# Designing an antibody Fv against a BON domain protein

Target, a BON domain protein from Gemmataceae: MSLPELVTQRVADRTSRRVQNLEVEIATGGDRVVLRGRASSYHVKQLAQQGAREALPHARLENAIVVE

Starting Fv, numbered sequentially along each chain: VH: EVQLVESGPALVKPTQTLTLTCSFSGFSLSTELAIVSWIRQPPGKALEWLALILIFEGRDYITYSSSLKTRLTISKDTSKSQVVLTMTNMDPVDTATYYCARLEFPPGGVAIIIALWGRGTLVTVSS VL: QPVLTQPPSASGTPGQRVTISCSGSSSNIEKYYISWYQQVPGTAPKLLIYGNNNRPSGVPDRFSGSKSATSASLAISGLQSEDEADYYCAANVDVSHLIYVFGGGTKLTVL

The predicted pose of the binder on its target:
């Protein structure tokens, strides 16, 4: 298990697995964390951000989940 | 106040297994993300990273120095606020001061840093 | 295997500025956030610089860090006798798998 996988599990739990194709990427050198995927609502996108923040409370977080 | 204290034997014979315990005060391993590492330093020589355990919500992520991974085991006892390192088949070249350390994610990033070091415990491997 | 290379020693006189280098392969160190640790003889190391150039609270501003694509530097201005110590660069060389590496250390002598 890696740090991206740990964050992915927390986000999946928080969103009840409602983010499709969820990916967590640590940008080069660890200066930010990027959430990618597709969500059906902005509420689900916000839950994903809350999940990532719970794992990484101080990280620079980019929420690139697309709401469709 | 957060503190880390190493404990274990001061003398180990060659071939024996070393067991070191890192005891924490001022925080709990069960309530927040915790990152603990072991580092050693032979007398007069450089620091060498040995192992790390990341503890988050009842799950552990463990990694070891590649050169020593077959000899190392790191584990936790959450109820005792302890992290334990074992190192098998000790040899006189393993004589070193052994440190436990608390690591943290720095502000604005995820490349971990060593925020707090224990005082260290000298382990001598000799007949 | 990622390697961080430091000169084994450095020296200066009180009041001078000294720098300690930390190098690796160009592509590897460019992506790393470098930390520096100070170890006064007989004591445990302490964090001096993180994230290439950030000073934690309580570290004097005469300590500074910098990084280029191929090397990192610790600078100590206004050198004082208590700065005589060993200095280590280090990095989380695999951020995803939490792998950490120290440089070989530099013994700083204050003449």
């Amino acid at each position: 298990m890696s740090l991206p996988e740990l964050v992915t599990q927390r986000v999946a739990d928080r969103t009840s697995r409602r983010v499709q194709n969820l990916e967590v990427e640590i940008a080069t050198g660890g200066d930010r964390v990027v959430l990618r995927g597709r969500a059906s609502s902005y509420h689900v996108k916000q839950l994903a951000q809350q999940g990532a923040r719970e794992a990484l409370p101080h990280a620079r977080l980019e929420n690139a989940i697309v709401v469709e | 106040e957060v503190q880390l204290v190493e404990s274990g034997p001061a003398l180990v014979k060659p071939t024996q297994t070393l067991t070191l315990t890192c005891s924490f005060s001022g925080f709990s391993l069960s309530t927040e993300l915790a990152i603990v590492s072991w580092i050693r330093q032979p007398p007069g020589k450089a620091l060498e990273w040995l192992a790390l355990i990341l503890i988050f919500e009842g799950r552990d992520y463990i990694t070891y120095s590649s050169s020593l991974k077959t000899r190392l085991t790191i584990s936790k006892d959450t109820s005792k606020s302890q992290v334990v390192l074992t190192m098998t088949n000790m040899d006189p070249v393993d004589t070193a001061t052994y440190y436990c350390a608390r690591l943290e994610f720095p502000p604005g990033g995820v490349a971990i840093i060593i925020a707090l070091w224990g005082r260290g415990t000298l382990v001598t491997v000799s007949s | 295997q990622p390697v961080l290379t430091q000169p084994p020693s450095a020296s200066g006189t009180p009041g001078q500025r000294v720098t300690i280098s930390c190098s690796g392969s160009s592509s590897n160190i460019e992506k790393y956030y470098i930390s520096w640790y100070q170890q006064v003889p007989g004591t445990a190391p302490k964090l001096l610089i993180y994230g290439n150039n950030n000073r934690p609270s309580g570290v004097p501003d005469r300590f500074s860090g910098s990084k280029s694509a191929t090397s990192a530097s610790l600078a100590i201005s206004g050198l004082q006798s208590e700065d005589e110590a060993d200095y280590y660069c280090a990095a989380n060389v695999d951020v995803s798998h939490l792998i950490y590496v120290f440089g070989g250390g530099t013994k700083l002598t204050v003449l």

Binding was never measured; every structure and outcome here is a computed prediction.

## Around the target's N-terminus and Gly30 loop

Trial 1. With VH Tyr61Asp and VL Tyr33Phe, is the variant predicted to bind more tightly than the starting design?

Result: No, far less tightly. Originally, Tyr61 in CDR-H2 rests against target Met1 and Ser2, and Tyr33 in CDR-L1 against target Gly29 and Asp31. The variant has no reliable placement, and neither change can be blamed alone.

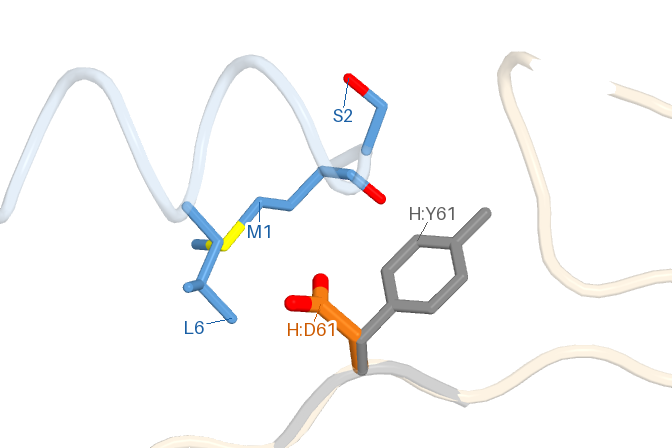
VH Tyr61Asp overlaid on the earlier pose, with the old side chain gray, the new one orange, and target Met1, Ser2 and Leu6 blue. The close-ups each come from a single predicted structure, whose polar contacts are dashed; the text follows the consensus of the predictions, so the two can differ.

Trial 2. Is VL His97Asp, in CDR-L3, expected to hurt or help binding?

Result: It hurts greatly. The histidine only grazes target Ser2, yet with aspartate no convincing complex forms. That faint contact does not explain the loss.

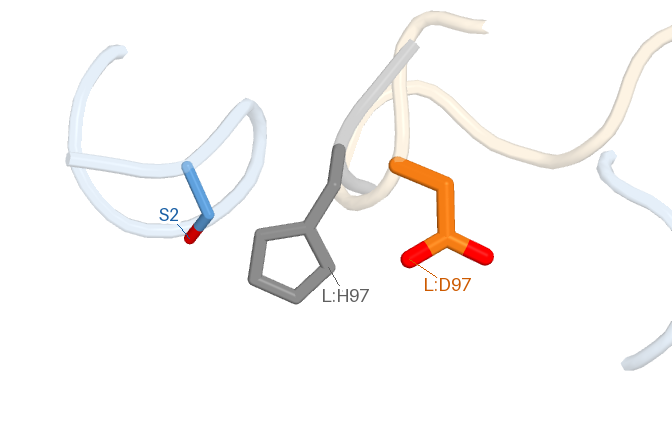
VL His97Asp overlaid on the earlier pose, beside target Ser2.

Trial 3. For predicted binding, is VH Val110Met, in CDR-H3, an upgrade or a downgrade?

Result: A downgrade. Methionine keeps valine's contact with target Leu56 and backbone hydrogen bond to Gly30, while trading Ile26 for Val33 and Ala59. However, VH Gly108 loses its backbone bond to target His58, suggesting that the longer side chain displaces the loop.

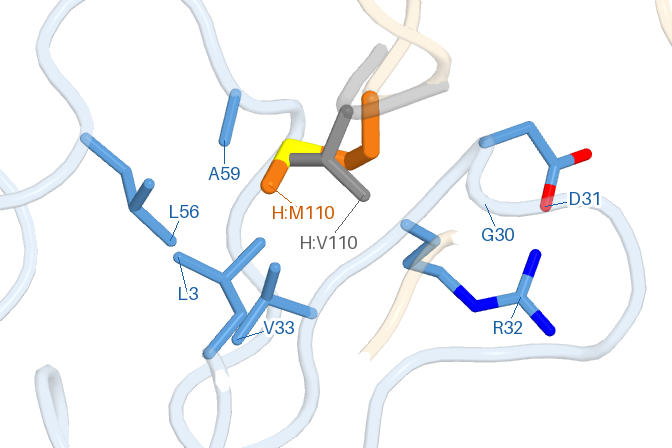
VH Val110Met among target Gly30, Val33, Leu56 and Ala59.

## The target's helices and flanking loops

Trial 4. Do VH Glu57Asp and VH Arg59Lys, in CDR-H2, tighten predicted binding?

Result: Yes, and both are carried forward. The shorter Asp57 keeps the salt bridge to target Arg10 but lies near the like-charged Asp13. Lys59 keeps the hydrogen bond to target Gln9 and loses the bridge to Asp13. VH Tyr61 gains contact with target Leu6, but these mixed effects do not clearly explain the improvement.

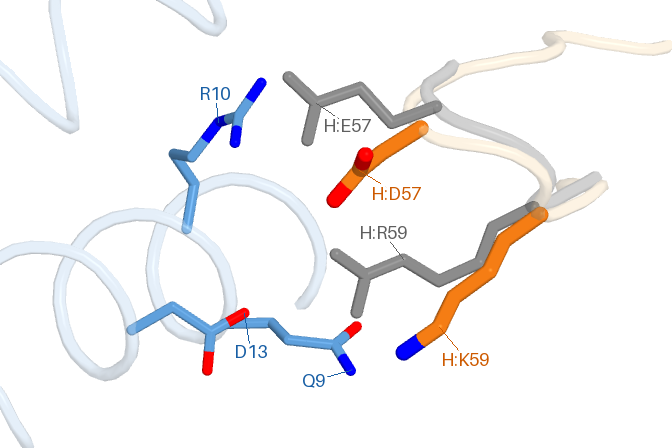
VH Glu57Asp and Arg59Lys with target Gln9, Arg10 and Asp13.

Trial 5. Do VH Glu32Gly and VH Leu33Pro, in CDR-H1, hurt or help modelled binding?

Result: They help, and both are kept. The old residues only skim target Glu54 and Ala55. Gly32 makes no lasting contact, while Pro33 settles against target Ala55 and Pro57. Its compact ring may suit this nonpolar patch, though the glycine could also contribute.

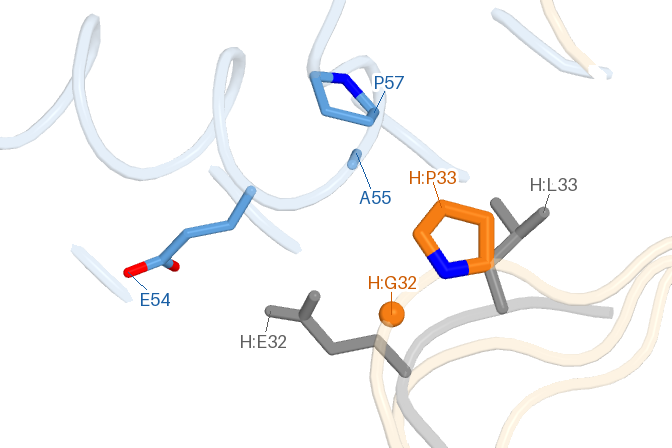
VH Glu32Gly and Leu33Pro with target Glu54, Ala55 and Pro57.

Trial 6. Is VH Phe56Lys with VH Val110Asn a predicted upgrade or downgrade?

Result: A downgrade. Phe56 in CDR-H2 spans target Leu6, Arg10, Glu54 and Ala55; lysine reaches only Ala55 and Pro57. Position 110 moves from target Gly30 and Leu56 to Thr28 and Gly29. The binder shifts and loses its salt bridge to target Arg10, plausibly because polar residues replace two hydrophobic anchors.

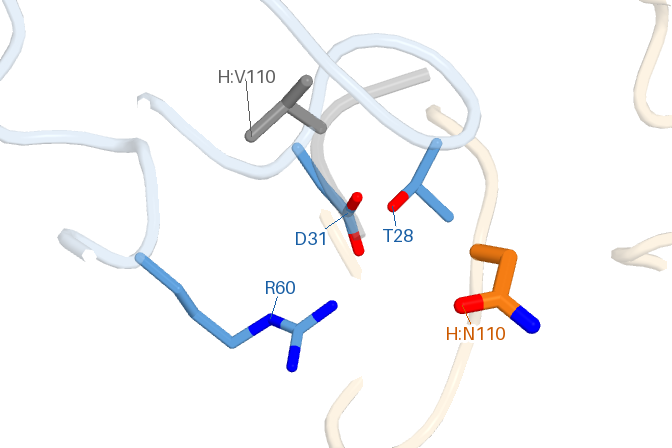
VH Val110Asn near target Thr28, Asp31 and Arg60, with the old binder overlaid on the new pose.

Trial 7. With VH Pro33Arg and VL Val95Arg, is the variant expected to bind more tightly than the best design so far?

Result: No, far less tightly. Arg33 keeps target Pro57 but loses Ala55. In CDR-L3, Arg95 exchanges valine's contact with target Gly30 for backbone bonds to Thr28 and Gly29. The binder moves, separating VH Phe105 from target Leu3 and VH Gly108 from target His58. One or both arginines may be too bulky.

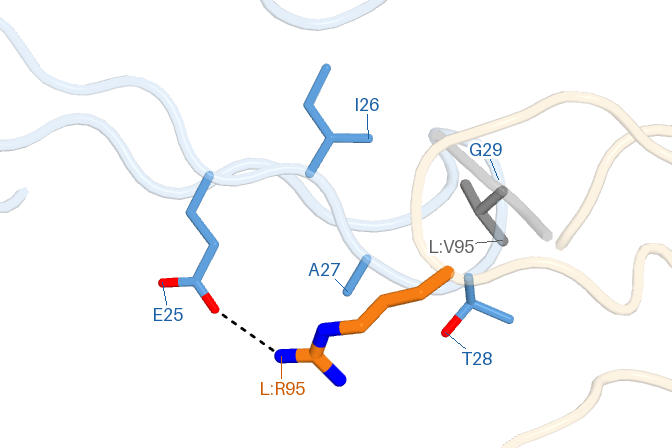
VL Val95Arg near target Ile26, Thr28 and Gly29, with the old binder overlaid on the new pose.

## Backbone contacts and their surroundings

Trial 8. Are VH Asp60Glu and VL Ser96Asn predicted to hurt or help binding?

Result: Neither, so they are not kept. Position 60 in CDR-H2 gives up only a marginal contact with target Met1. In CDR-L3, Asn96 preserves serine's contact with target Pro4 and its hydrogen bond to Leu3, which uses only backbone atoms. VL Lys31 leaves target Thr28 without evident cost.

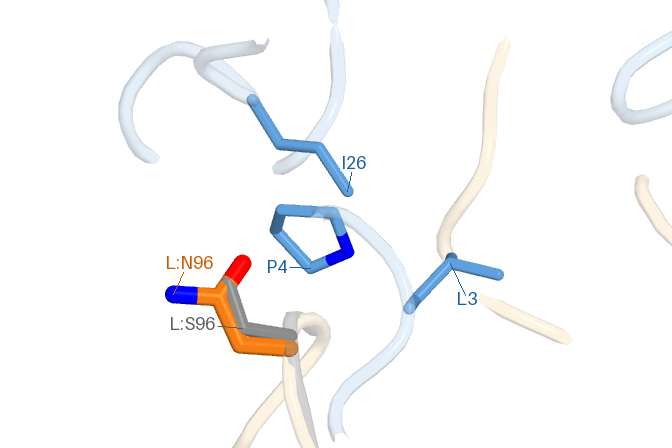
VL Ser96Asn with target Leu3, Pro4 and Ile26.

Trial 9. For computed binding, is VH Phe56Tyr with VL His97Met an upgrade or a downgrade?

Result: A large downgrade, with no dependable pose. Tyrosine adds a hydroxyl to the ring lying against target Leu6, Arg10, Glu54 and Ala55, while methionine replaces a histidine now resting on target Ser2. Either could be responsible; trial 2 already suggests that VL position 97 is sensitive.

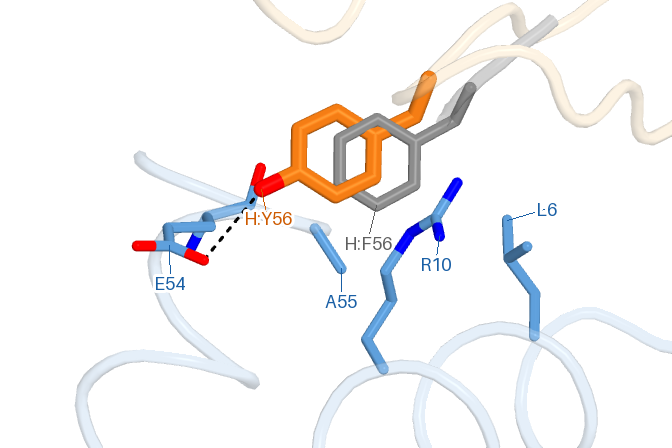
VH Phe56Tyr with target Leu6, Arg10, Glu54 and Ala55.

Trial 10. Does VH Ala111Ser, in CDR-H3, give tighter predicted binding?

Result: No, it is about as tight, and alanine stays. Both residues merely brush target Gly29 and Gly30, so a small hydroxyl appears to be tolerated without adding anything.

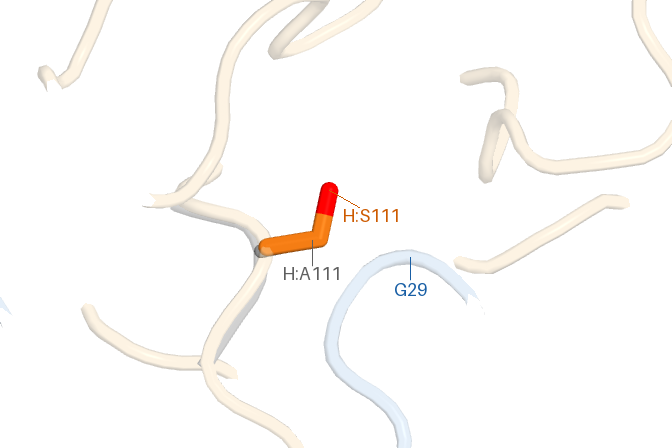
VH Ala111Ser beside target Gly29.

Trial 11. Do VH Lys59Arg and VH Gly108Lys hurt or help modelled binding?

Result: Neither, and the pair is dropped. Lys59 by now only grazes target Gln9 and Asp13, and arginine restores the Asp13 salt bridge. Lys108 retains glycine's backbone bond to target His58. An added salt bridge need not bring a net gain, although the two changes might offset each other.

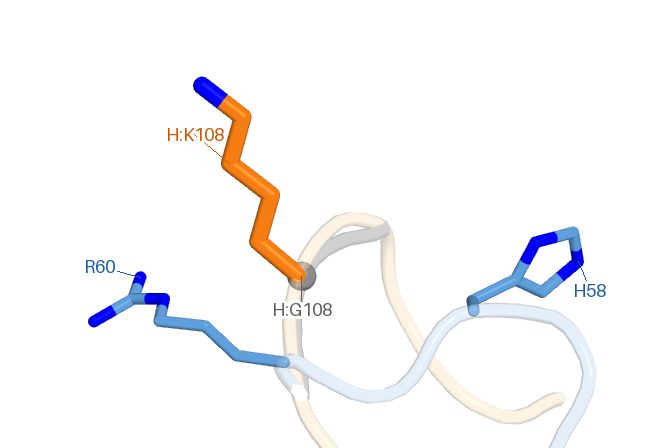
VH Gly108Lys with target His58 and Arg60.

Trial 12. Is VL Ser96Thr a predicted upgrade or downgrade?

Result: Neither; it is a sideways move, and serine stays. Threonine makes the same backbone bond to target Leu3 and contact with Pro4. As with asparagine, backbone placement seems to matter more than the particular small polar side chain.

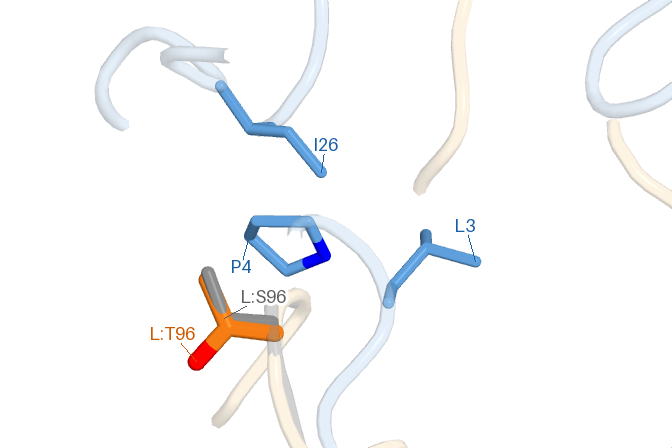
VL Ser96Thr with target Leu3, Pro4 and Ile26.

## CDR-H3 and the aromatic contacts

Trial 13. With VH Gly109Asp and VL Tyr33Phe, is binding expected to be tighter than in the best design so far?

Result: No, weaker. Phenylalanine still lies against target Gly29 and Asp31 but lacks tyrosine's hydrogen bond to Asp31. Position 109 remains a glancing contact, now bringing a negative charge near that same aspartate. Either effect could hurt, and VH Pro33 also loses target Pro57.

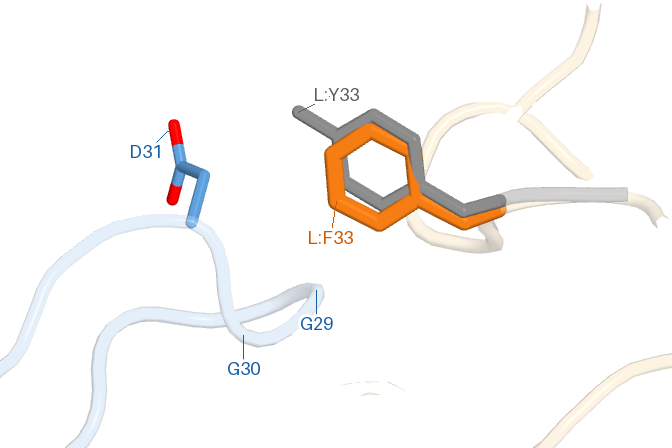
VL Tyr33Phe with target Gly29, Gly30 and Asp31.

Trial 14. Is VH Phe105Glu predicted to hurt or help binding?

Result: It hurts greatly. This CDR-H3 ring contacts target Leu3 and Leu56, and the glutamate variant cannot be placed reliably. Burying a charge against two leucines probably costs hydration without offering a polar partner.

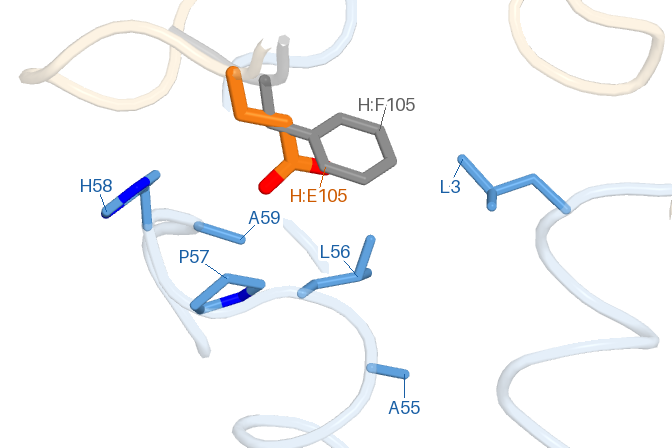
VH Phe105Glu overlaid on the earlier pose, near target Leu3, Leu56 and Ala59.

Trial 15. For modelled binding, is VH Ala111Glu an upgrade or a downgrade?

Result: A downgrade. Glutamate itself hardly reaches target Gly30. VL Val95 gains target Ile26, but VH Val110 loses target Leu56 and VL Tyr33 loses its hydrogen bond to target Asp31. Since serine is tolerated, size or charge probably disturbs these neighbours.

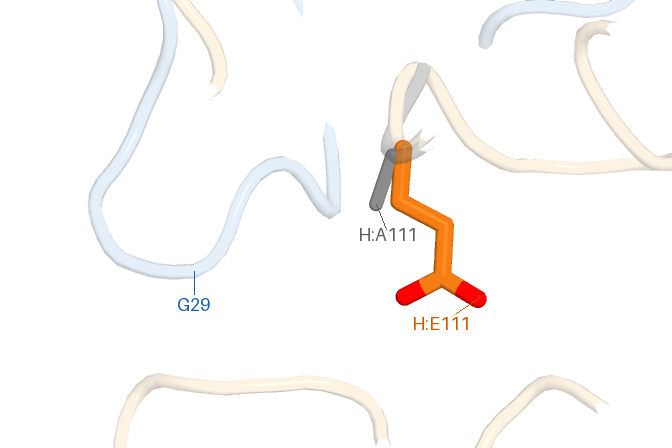
VH Ala111Glu beside target Gly29.

Trial 16. Do VH Pro33Glu and VH Phe105Leu tighten predicted binding?

Result: No, they weaken it sharply, leaving the pose uncertain. Glutamate puts a charge where proline meets target Ala55 and Pro57, and leucine offers less surface than phenylalanine to target Leu3 and Leu56. Their separate costs are unknown.

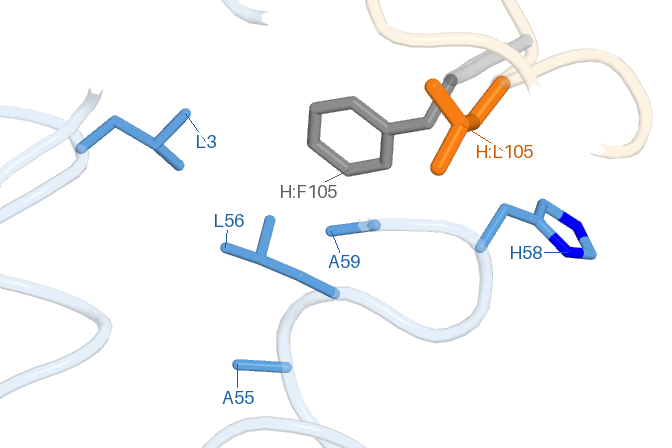
VH Phe105Leu overlaid on the earlier pose, near target Leu3, Ala55 and Leu56.

Trial 17. Are VH Pro33Ile and VH Phe56Pro expected to hurt or help binding?

Result: They hurt greatly, and no trustworthy complex emerges. Both original residues touch target Ala55, so that patch is altered twice. Proline at 56 removes a broad ring and may bend CDR-H2, but the isoleucine could share the blame.

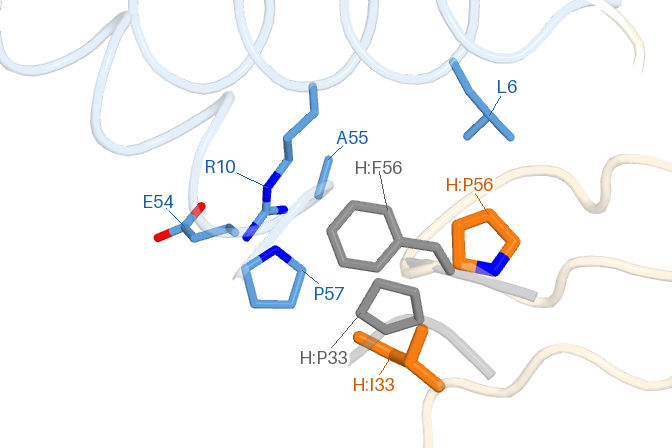
VH Pro33Ile and Phe56Pro overlaid on the earlier pose, near target Leu6, Arg10, Ala55 and Pro57.

Trial 18. For predicted binding, is VH Tyr61Ile an upgrade or a downgrade?

Result: An upgrade, and it is kept. Tyrosine lies against target Met1 and Ser2 and hydrogen-bonds to the Met1 backbone. Isoleucine gives up that bond and nestles against target Met1, Leu3 and Leu6. Its branched hydrocarbon likely fits this hydrophobic cluster better.

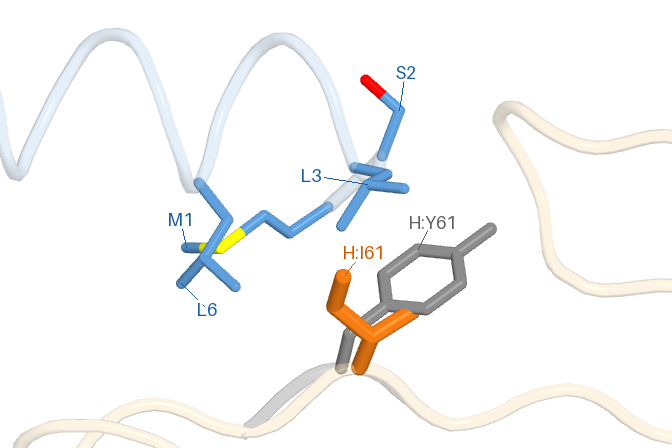
VH Tyr61Ile with target Met1, Ser2, Leu3 and Leu6.

## The whole interface

The best design overall carries VH Glu32Gly, Leu33Pro, Glu57Asp, Arg59Lys and Tyr61Ile, with VL unchanged. It has a confidently modelled interface and is predicted to bind far better than the starting design.

Its sequence: VH: EVQLVESGPALVKPTQTLTLTCSFSGFSLSTGPAIVSWIRQPPGKALEWLALILIFDGKDIITYSSSLKTRLTISKDTSKSQVVLTMTNMDPVDTATYYCARLEFPPGGVAIIIALWGRGTLVTVSS VL: QPVLTQPPSASGTPGQRVTISCSGSSSNIEKYYISWYQQVPGTAPKLLIYGNNNRPSGVPDRFSGSKSATSASLAISGLQSEDEADYYCAANVDVSHLIYVFGGGTKLTVL

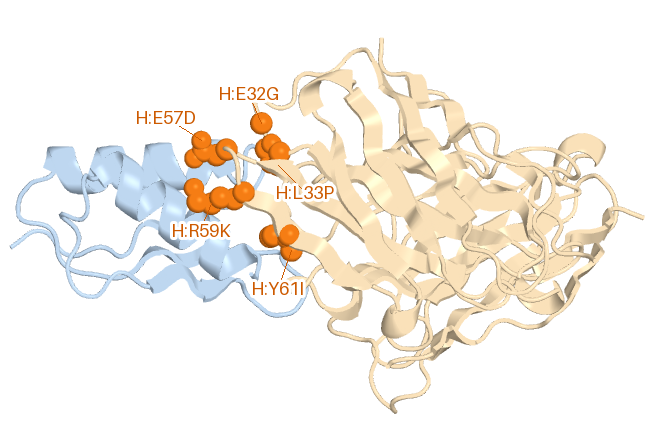
The final complex, with the target pale blue, the binder pale orange and the changed side chains as orange spheres.

The predictions favor hydrophobic cover for the target's nonpolar surface: VH Ile61 on Met1, Leu3 and Leu6, VH Phe56 on Leu6 and Ala55, and VH Phe105 on Leu3 and Leu56. Compact residues complete it, with VH Pro33 on target Ala55 and Pro57, and VH Val110 and VL Val95 beside target Gly30. Single changes support the choices at VH 61, 105 and 110; the others rest on paired changes.

They also favor preserving the backbone hydrogen bonds from VH 108, VH 110 and VL 96 to target His58, Gly30 and Leu3, respectively. Serine, threonine and asparagine all serve at VL 96. The favored polar contacts include an acid at VH 57 facing target Arg10, a basic residue at VH 59 near target Gln9, VL Tyr33 beside target Asp31, and VL His97 beside target Ser2.

The predictions disfavor acids at VH 105, VH 111 and VL 97, a longer side chain at VH 110, and combinations that replace the hydrophobic anchors with charged or polar residues.